Mutations in an antibody Fv modelled against a bacterial lipoyl-binding protein

The starting design is an antibody Fv that sits across strands and loops of a bacterial lipoyl-binding domain-containing protein, with both chains facing a largely acidic surface. All structures and outcomes here are computed, and none comes from a binding measurement.

Target: MTSTPLLMPQLGNEITEAEVTEWLKQPGDTVEKDELVVIITTTKMSMELEAPAAGKLGEILVPEGELAEVGAALTMIESR

Starting design: VH: EVQLLESGGGLVQPGGSLRLSCAASGFTFSSGAMSWVRQAPGKGLEWVSSISGRRDITYYADSVKGRFTISRDNSKNTLYLQMNSLRAEDTAVYYCARLLYTKSKGGSGTAVWGQGTTVTVSS VL: QAVLTQPASLSASPGASASLTCTLRSGFSVDGHSIYWYQQKPGSPPQYLLRYKSDSKKQQGSGVPSRFSGSKDASANAGILLISGLQSEDEADYYCMIIFMGRRVFGGGTKLTVL

Backbone model:
């Protein structure tokens, strides 16, 4: 059993946080590695984030409409 | 079986209002964003509006902002578009869509469009 | 100025390949975006084909044949939909899309004719 965080990525030199705008998967959903799972946005761009590992999507740690800093876990992927 | 079914289109005069509905079945409606996309006769696709899975975040094309309101009722698996102050250029087929492909429980992915409902704005 | 530009039409022979381009406007980099592709046959609603961000970050739609694939041409700032082994049923309009600031921005579409 392995738990892999999906992290808020580096967003550029001066952008330290982003808003989660939509989750495409919910807790308990099966995901494949590199499957699109969440969209984040800043004042300048949107980014699509993919699952870092295959498994089940865990608890959503940063809900839609909330901010997270670079490096924060947005959810966990639970793998066997 | 995944399905989206739009309703509520019709003929309306400029300045009028219509409310479109889209009934969803066969997938987890609340798990992701839903969109309205329109297509004027003989023209390409134009994105109109999107709403996140939990109704927290809405986005609108500049051409409809302030006149159209997207909403959803996750308990009824239904997406809505309230269209006010309609103009001739709003004439189009309006599609309800889940634009982004995601795998769901059951193994099949879900990216799906309805058959569309026609809105005609004519003086 | 359109964010995404697609040629209005393209013709190719059965059994050949077609490359459909989706060029991003200056100020956007194709490398930073997933390119989403949709097919619309006459009289029908559009259907999702695939998403291509990179060779490791892509998703084919359910039931979409493997002869449909995505790629990018960074020097042209363009996404590419490749259709190999063209069949008559591939005759359709093809739209690209990107997500930008929460918006879903469509290209103008390419009408593919299979002669």
């Amino acid at each position: 059993m392995t738990s892999t965080p999906l992290l808020m990525p580096q967003l550029g030199n001066e952008i330290t946080e982003a808003e989660v705008t939509e989750w495409l998967k919910q807790p308990g959903d099966t995901v494949e590695k590199d499957e699109l799972v969440v969209i984040i946005t800043t004042t300048k761009m949107s980014m699509e984030l993919e699952a870092p590992a295959a498994g089940k999507l865990g608890e959503i740690l940063v809900p839609e409409g909330e901010l997270a800093e670079v490096g924060a876990a947005l959810t966990m992927i639970e793998s066997r | 079986e995944v399905q989206l079914l739009e309703s509520g289109g019709g003929l309306v005069q400029p300045g009028g209002s219509l409310r479109l509905s889209c009934a969803a079945s066969g997938f987890t409606f609340s798990s992701g964003a839903m969109s309205w996309v329109r297509q004027a006769p003989g023209k390409g696709l134009e994105w109109v509006s999107s709403i996140s899975g939990r109704r927290d975040i809405t986005y609108y094309a500049d051409s409809v902002k302030g006149r159209f309101t997207i909403s959803r009722d996750n308990s009824k698996n239904t997406l809505y578009l309230q269209m006010n102050s309609l103009r001739a250029e709003d004439t189009a087929v309006y599609y309800c869509a889940r634009l982004l492909y995601t795998k769901s429980k059951g193994g099949s992915g879900t990216a799906v469009w309805g058959q569309g409902t026609t809105v005609t704005v004519s003086s | 100025q359109a964010v995404l530009t697609q040629p209005a039409s393209l013709s190719a022979s059965p059994g050949a390949s077609a490359s459909l381009t989706c060029t991003l406007r200056s100020g956007f980099s194709v490398d930073g975006h997933s390119i989403y592709w949709y097919q619309q046959k006459p009289g029908s609603p559009p259907q999702y084909l695939l998403r291509y961000k990179s060779d490791s970050k892509k998703q084919q739609g359910s039931g979409v044949p493997s002869r449909f694939s995505g790629s990018k041409d960074a020097s042209a700032n363009a996404g590419i939909l490749l259709i190999s082994g063209l069949q008559s049923e591939d005759e359709a309009d093809y739209y690209c899309m990107i997500i930008f600031m929460g918006r879903r921005v469509f290209g103008g579409g390419t009408k593919l004719t299979v002669l």

Numbering is sequential along each chain. In the heavy chain, Ser31, Ser52 and Arg54 hydrogen-bond to target Gln26 or Glu64, Leu100 and Thr102 rest against target Leu24, and Lys103 pairs with target Glu32. In the light chain, Arg51, Lys53 and Lys57 gather around target Glu50, Ser34 and Tyr36 hydrogen-bond to target Glu48, and Arg104 pairs with target Glu22. This design is the initial incumbent, the best so far, and each mutant is built on and compared with the incumbent of the moment.

The first mutant has leucine in place of light-chain Lys53 and isoleucine in place of light-chain Met101, and is predicted to diminish binding. Lys53 engages target Glu50 and the Glu48 backbone, while Met101 touches target Thr43 and bonds through its backbone to Ser46. The mutant cannot be placed reliably on the target, so its contacts offer no explanation.

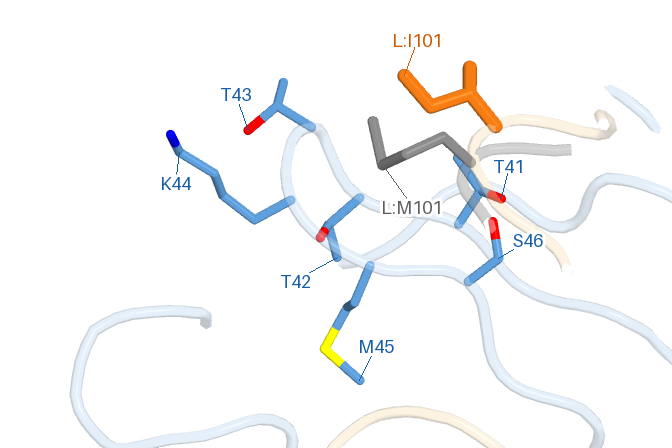
Isoleucine in place of light-chain Met101 near target Thr43 and Ser46, with the old side chain gray, the new one orange and target residues blue. Dashes in these pictures mark polar contacts in a single prediction; the text counts only contacts that most of the models share.

Lysine in place of heavy-chain Arg54, asparagine in place of heavy-chain Leu100 and alanine in place of light-chain Gly102 are together predicted to diminish binding greatly. The original residues meet target Gln26 and Glu64, Leu24, and, marginally, Ser46, respectively. Polar asparagine may suit the nonpolar Leu24 poorly, but no dependable model of the complex is available to check this.

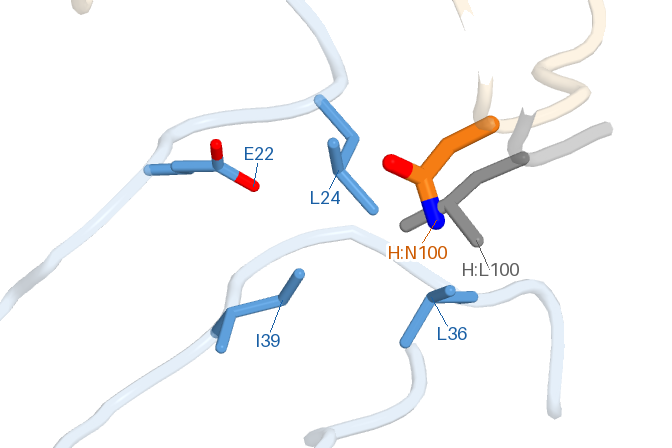
Asparagine in place of heavy-chain Leu100, near target Leu24, Leu36 and Ile39.

Threonine in place of heavy-chain Ser52, in CDR-H2, is predicted to boost binding greatly. It keeps the hydrogen bond to target Glu64 and adds packing against Glu22 and Glu64, probably through its extra methyl group. Nearby, heavy-chain Arg55 gains hydrogen bonds to target Glu64 and a salt bridge to Glu66, although the light chain loses some contact with target Glu48. This mutant becomes the incumbent.

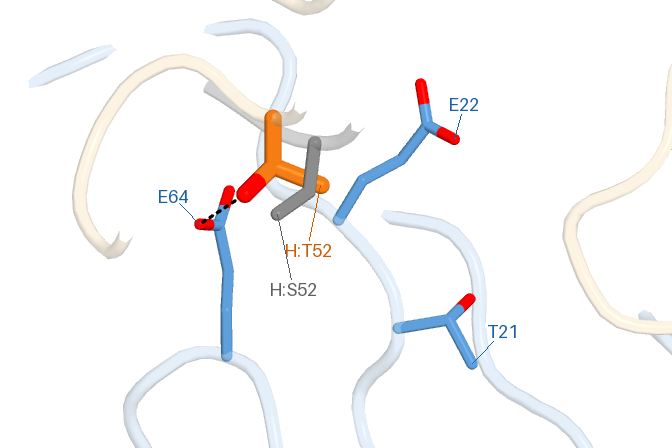
Threonine in place of heavy-chain Ser52, beside target Thr21, Glu22 and Glu64.

With leucine in place of heavy-chain Ser31 and glutamine in place of heavy-chain Lys103, predicted binding diminishes sharply. Leucine lies against target Gln26 as serine does. Glutamine retains the backbone bond to target Lys25 but gives up the Glu32 salt bridge and the Glu35 contacts, which makes the lost charge a plausible contributor.

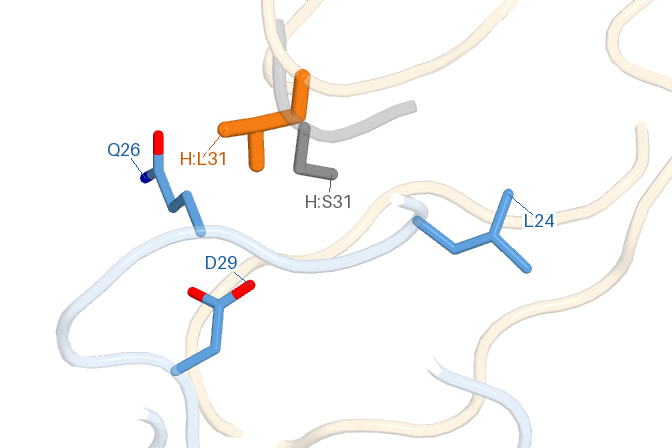
Leucine in place of heavy-chain Ser31, near target Leu24, Gln26 and Asp29.

A mutant carrying tyrosine in place of heavy-chain Arg55 and asparagine in place of heavy-chain Lys105 is predicted to diminish binding. Tyrosine rests on target Pro63 and Glu64 but cannot reproduce the salt bridge to Glu66. Lys105 has no lasting contact, and asparagine only grazes the target around Asp29, apparently too little to compensate.

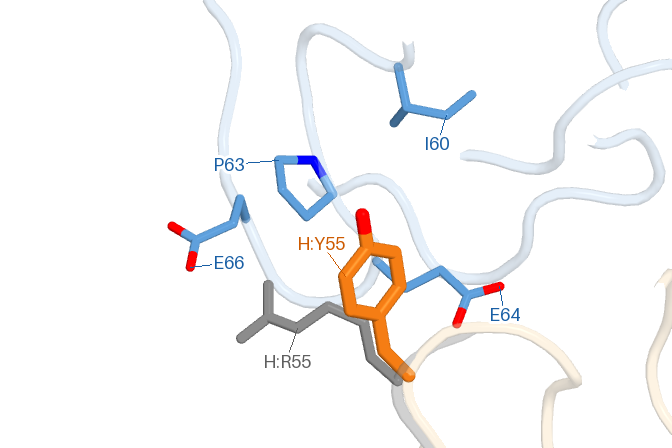
Tyrosine in place of heavy-chain Arg55, beside target Pro63, Glu64 and Glu66.

Glycine in place of both heavy-chain Arg54 and light-chain Met101 is predicted to boost binding. In the incumbent these residues bond through their backbones, to target Glu64 and Ser46 respectively, and glycine preserves those bonds. Heavy-chain Ser31 also trades packing on target Gln26 for hydrogen bonds to Gln26 and Asp29. The long side chains seem dispensable, and glycine may let the loops settle, though neither mutation can be credited alone. Both are carried forward.

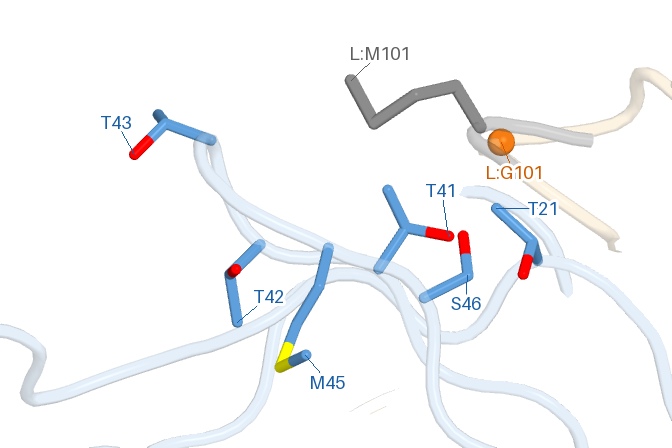
Glycine in place of light-chain Met101, near target Thr41, Thr43 and Ser46.

Phenylalanine in place of heavy-chain Ser31, paired with tyrosine in place of heavy-chain Asp56, is predicted to diminish binding. The phenylalanine spreads over target Trp23 to Gln26, but serine's hydrogen bonds to Gln26 and Asp29 disappear, and heavy-chain Lys103 loses contacts with target Glu32 and Glu35. Position 56 remains peripheral. The added packing appears not to repay these losses.

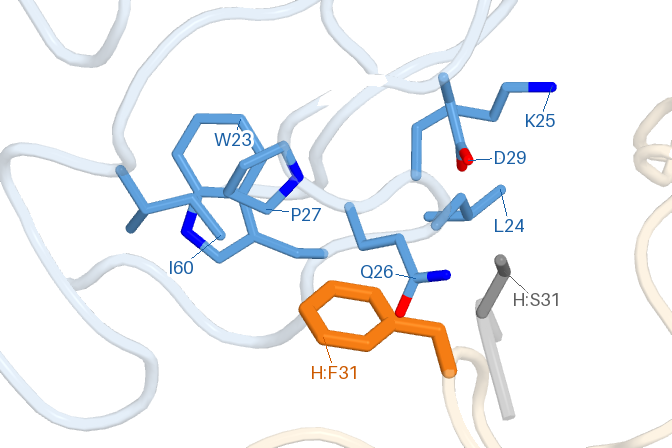
Phenylalanine in place of heavy-chain Ser31, with target Trp23 to Pro27 and Asp29.

Tyrosine in place of light-chain Lys57, in CDR-L2, is predicted to diminish binding severely. Either side chain lies against target Glu50, but only lysine forms a salt bridge. Since this is the sole mutation, the positive charge is likely what matters here.

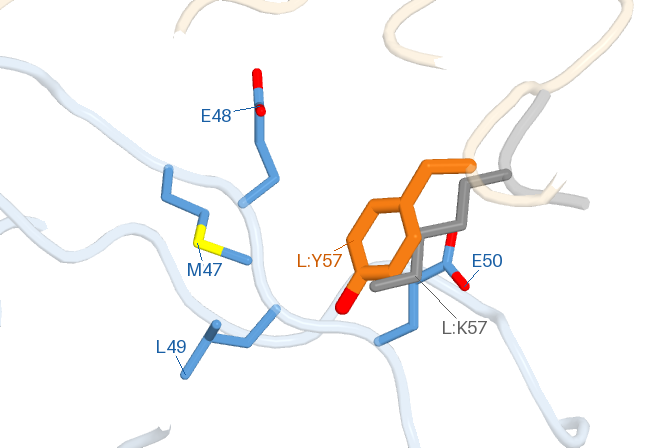
Tyrosine in place of light-chain Lys57, beside target Met47 to Glu50.

Predicted binding diminishes steeply with threonine in place of light-chain Arg104, in CDR-L3. Arginine forms a salt bridge with target Glu22, whereas the short, neutral threonine makes no stable contact. A new backbone bond from heavy-chain Ala33 to the same glutamate seems a poor substitute for the charge pair.

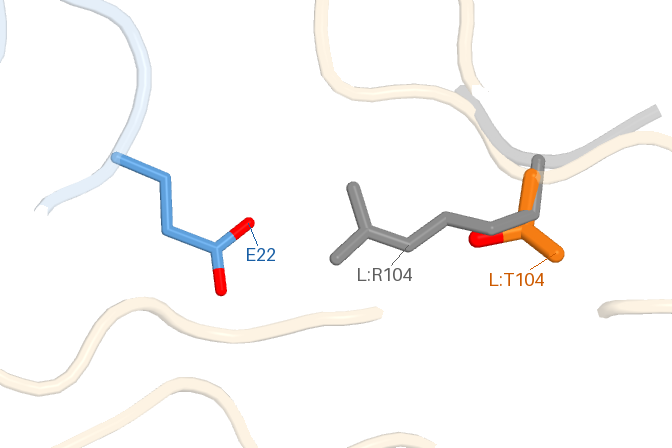
Threonine in place of light-chain Arg104, with target Glu22.

Arginine in place of heavy-chain Gly54 and tyrosine in place of heavy-chain Arg55 are jointly predicted to diminish binding greatly. The restored Arg54 reaches target Gln26 and Pro27 but lacks the backbone bond to Glu64, and Tyr55 forfeits the salt bridge to target Glu66. An arginine one position earlier apparently cannot stand in for Arg55.

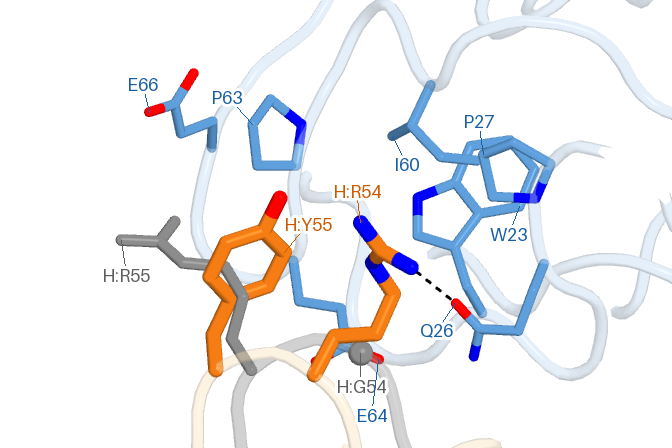
Arginine in place of heavy-chain Gly54 and tyrosine in place of heavy-chain Arg55, near target Gln26, Glu64 and Glu66.

The next mutant has tyrosine in place of light-chain His33 and asparagine in place of light-chain Ile99, and is predicted to diminish binding markedly. Histidine's packing against target Met45 gives way to a faint touch on Ser46. Asparagine still meets target Ile39 and adds a hydrogen bond to Glu48, but burying an amide beside a hydrophobic residue may be costly. Either mutation could be responsible.

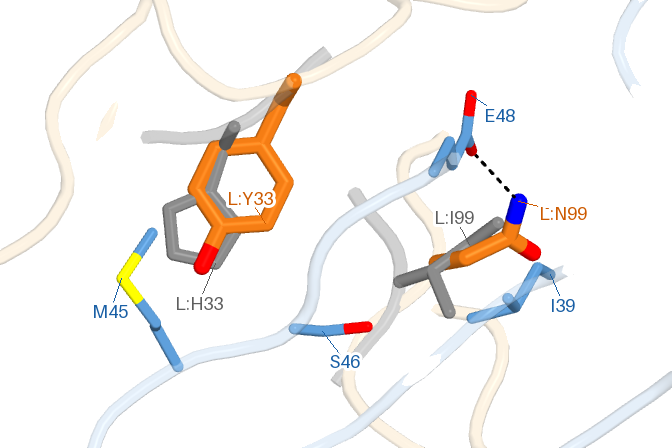
Asparagine in place of light-chain Ile99 and tyrosine in place of light-chain His33, near target Ile39, Met45 and Glu48.

Asparagine in place of heavy-chain Thr28, isoleucine in place of heavy-chain Thr110 and phenylalanine in place of light-chain His33 are together predicted to boost binding. Neither threonine holds a steady contact, whereas Asn28 hydrogen-bonds to target Asp29 and Ile110 brushes target Leu36. Phe33 extends histidine's packing from target Met45 to Lys44, both of which offer a ring long nonpolar stretches. Light-chain Gly32 gains a backbone bond to target Ser46 and light-chain Arg51 a salt bridge to target Glu48, while CDR-H3 loses some contact with target Leu24 and Lys25. The contributions cannot be separated, and all three mutations enter the incumbent.

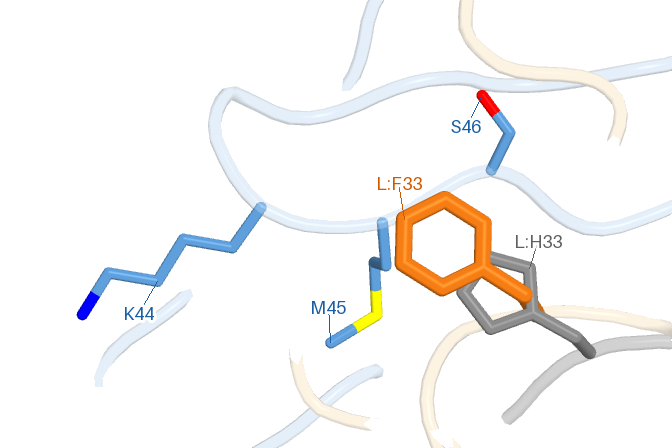
Phenylalanine in place of light-chain His33, beside target Lys44, Met45 and Ser46.

Combining threonine in place of heavy-chain Arg55, glutamine in place of light-chain Phe100 and lysine in place of light-chain Arg104 is predicted to diminish binding greatly. Lysine maintains the salt bridge to target Glu22. Threonine, however, loses the one to target Glu66, and glutamine abandons the ring's packing on target Thr41, Thr43 and Met45, so these two are the likelier causes.

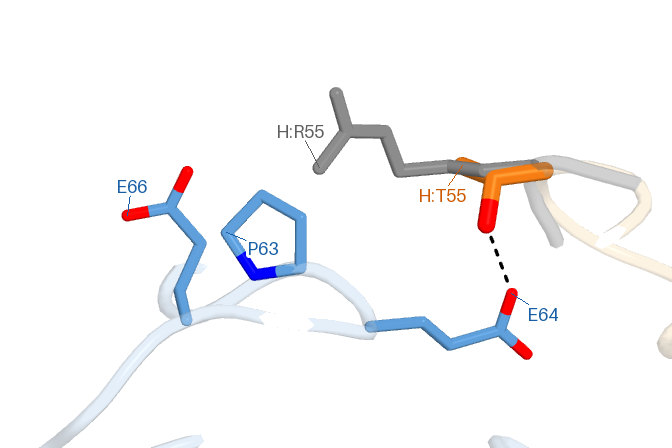
Threonine in place of heavy-chain Arg55, near target Pro63, Glu64 and Glu66.

Serine in place of heavy-chain Ala33, leucine in place of light-chain Lys53 and lysine in place of light-chain Gly101 leave predicted binding essentially unchanged. Serine turns a marginal contact with target Glu22 into a hydrogen bond, and leucine loses touch with target Met47. Lysine keeps the backbone bond to target Ser46 and exchanges the one to Thr41 for packing on Thr43. Light-chain Lys57 also loses its salt bridge. Gains and losses may cancel, and the incumbent stays.

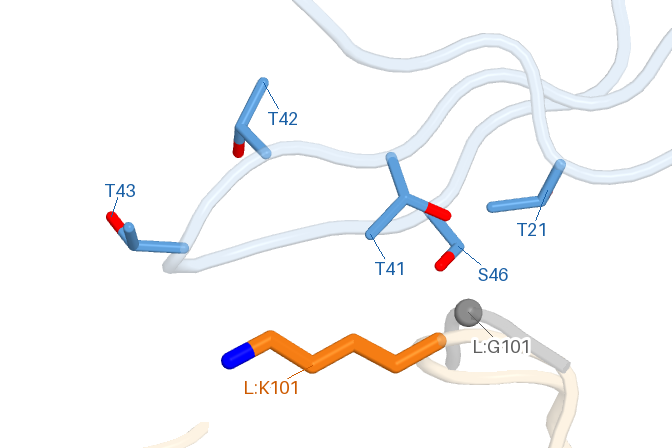
Lysine in place of light-chain Gly101, near target Thr41, Thr43 and Ser46.

Glycine in place of heavy-chain Ala33 is predicted to make little difference to binding. Both residues only skim target Glu22, while CDR-H3 swaps some contacts for others. The methyl group seems to contribute little, and the mutation is not kept.

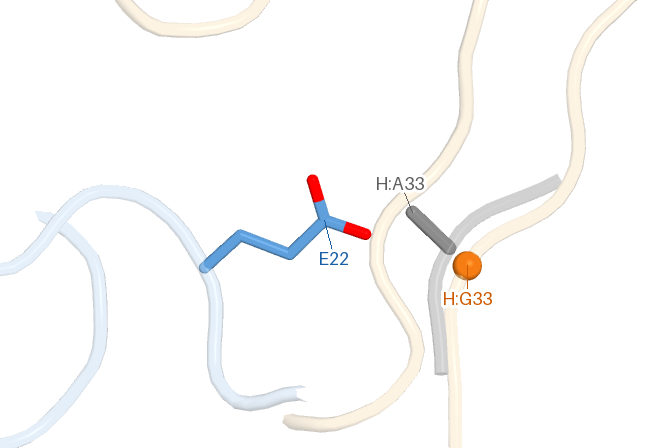
Glycine in place of heavy-chain Ala33, with target Glu22.

Isoleucine in place of heavy-chain Gly32, with arginine in place of light-chain Gly101, is predicted to diminish binding sharply. Isoleucine, like glycine, scarcely reaches target Leu24, and arginine keeps the backbone bond to target Ser46 but not to Thr41. Heavy-chain Asn28 and Ser31 both lose their bonds to target Asp29, suggesting that the added bulk shifts CDR-H1.

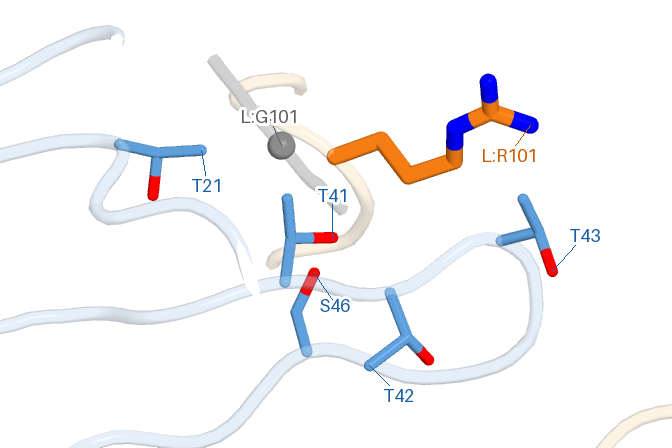
Arginine in place of light-chain Gly101, near target Thr41, Thr43 and Ser46.

A heavy-chain mutant with glutamate in place of Gly54, lysine in place of Arg55 and tryptophan in place of Ile57 is predicted to diminish binding greatly. All three original residues contact target Glu64. A new acid beside this acidic patch could be repelled, and tryptophan could crowd it, but the mutant's position is too uncertain to tell.

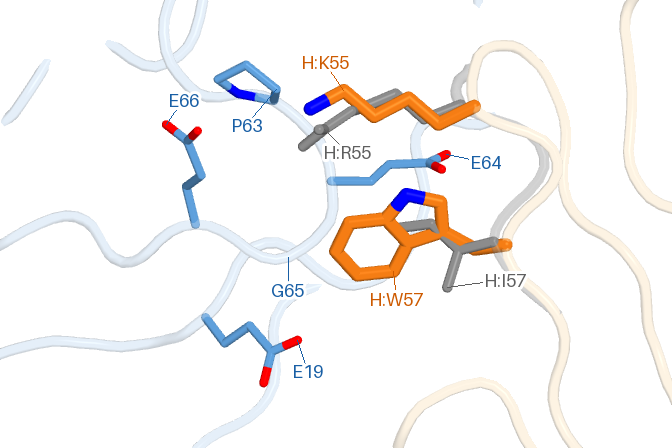
Lysine in place of heavy-chain Arg55 and tryptophan in place of heavy-chain Ile57, near target Pro63 to Glu66.

With tryptophan in place of heavy-chain Ala33, predicted binding diminishes severely. Alanine lies just within reach of target Glu22 and Trp23, and the mutant yields no reliable bound arrangement. Since glycine and serine appear tolerated here, the likely problem is lack of room for a large ring.

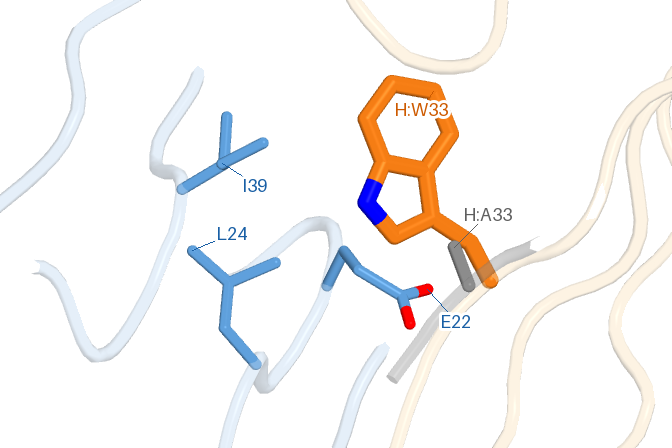
Tryptophan in place of heavy-chain Ala33, near target Glu22, Leu24 and Ile39.

The best design overall carries heavy-chain Asn28, Thr52, Gly54 and Ile110 with light-chain Phe33 and Gly101. Its interface is modelled with confidence, and it is predicted to bind far better than the starting design.

Final design: VH: EVQLLESGGGLVQPGGSLRLSCAASGFNFSSGAMSWVRQAPGKGLEWVSSITGGRDITYYADSVKGRFTISRDNSKNTLYLQMNSLRAEDTAVYYCARLLYTKSKGGSGIAVWGQGTTVTVSS VL: QAVLTQPASLSASPGASASLTCTLRSGFSVDGFSIYWYQQKPGSPPQYLLRYKSDSKKQQGSGVPSRFSGSKDASANAGILLISGLQSEDEADYYCMIIFGGRRVFGGGTKLTVL

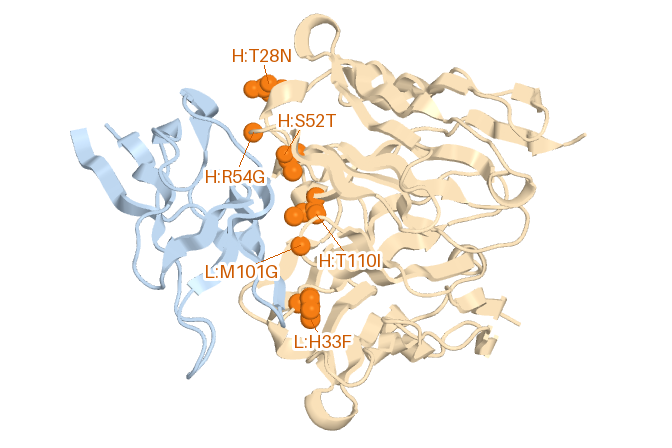
The final complex, with the target pale blue, the binder pale orange and side chains that differ from the start as orange spheres.

Against this target, the predictions favor long, positively charged side chains that reach its glutamates. The clearest cases are light-chain Lys57 at target Glu50 and light-chain Arg104 at target Glu22. Combined mutants suggest the same for heavy-chain Arg55 at target Glu66 and heavy-chain Lys103 at target Glu32. Small polar residues complete this network: threonine at heavy-chain position 52 both bonds to and packs against target Glu64, and heavy-chain Asn28 and Ser31 bond to target Asp29.

On evidence from combined mutations, the predictions also favor nonpolar light-chain residues at positions 33, 99 and 100, over the target stretch from Ile39 to Met45, and glycine at heavy-chain 54 and light-chain 101, where the backbone makes the contact. They disfavor neutral replacements for the key salt-bridging residues, polar groups in the nonpolar patch, and bulky side chains at heavy-chain positions 31 to 33.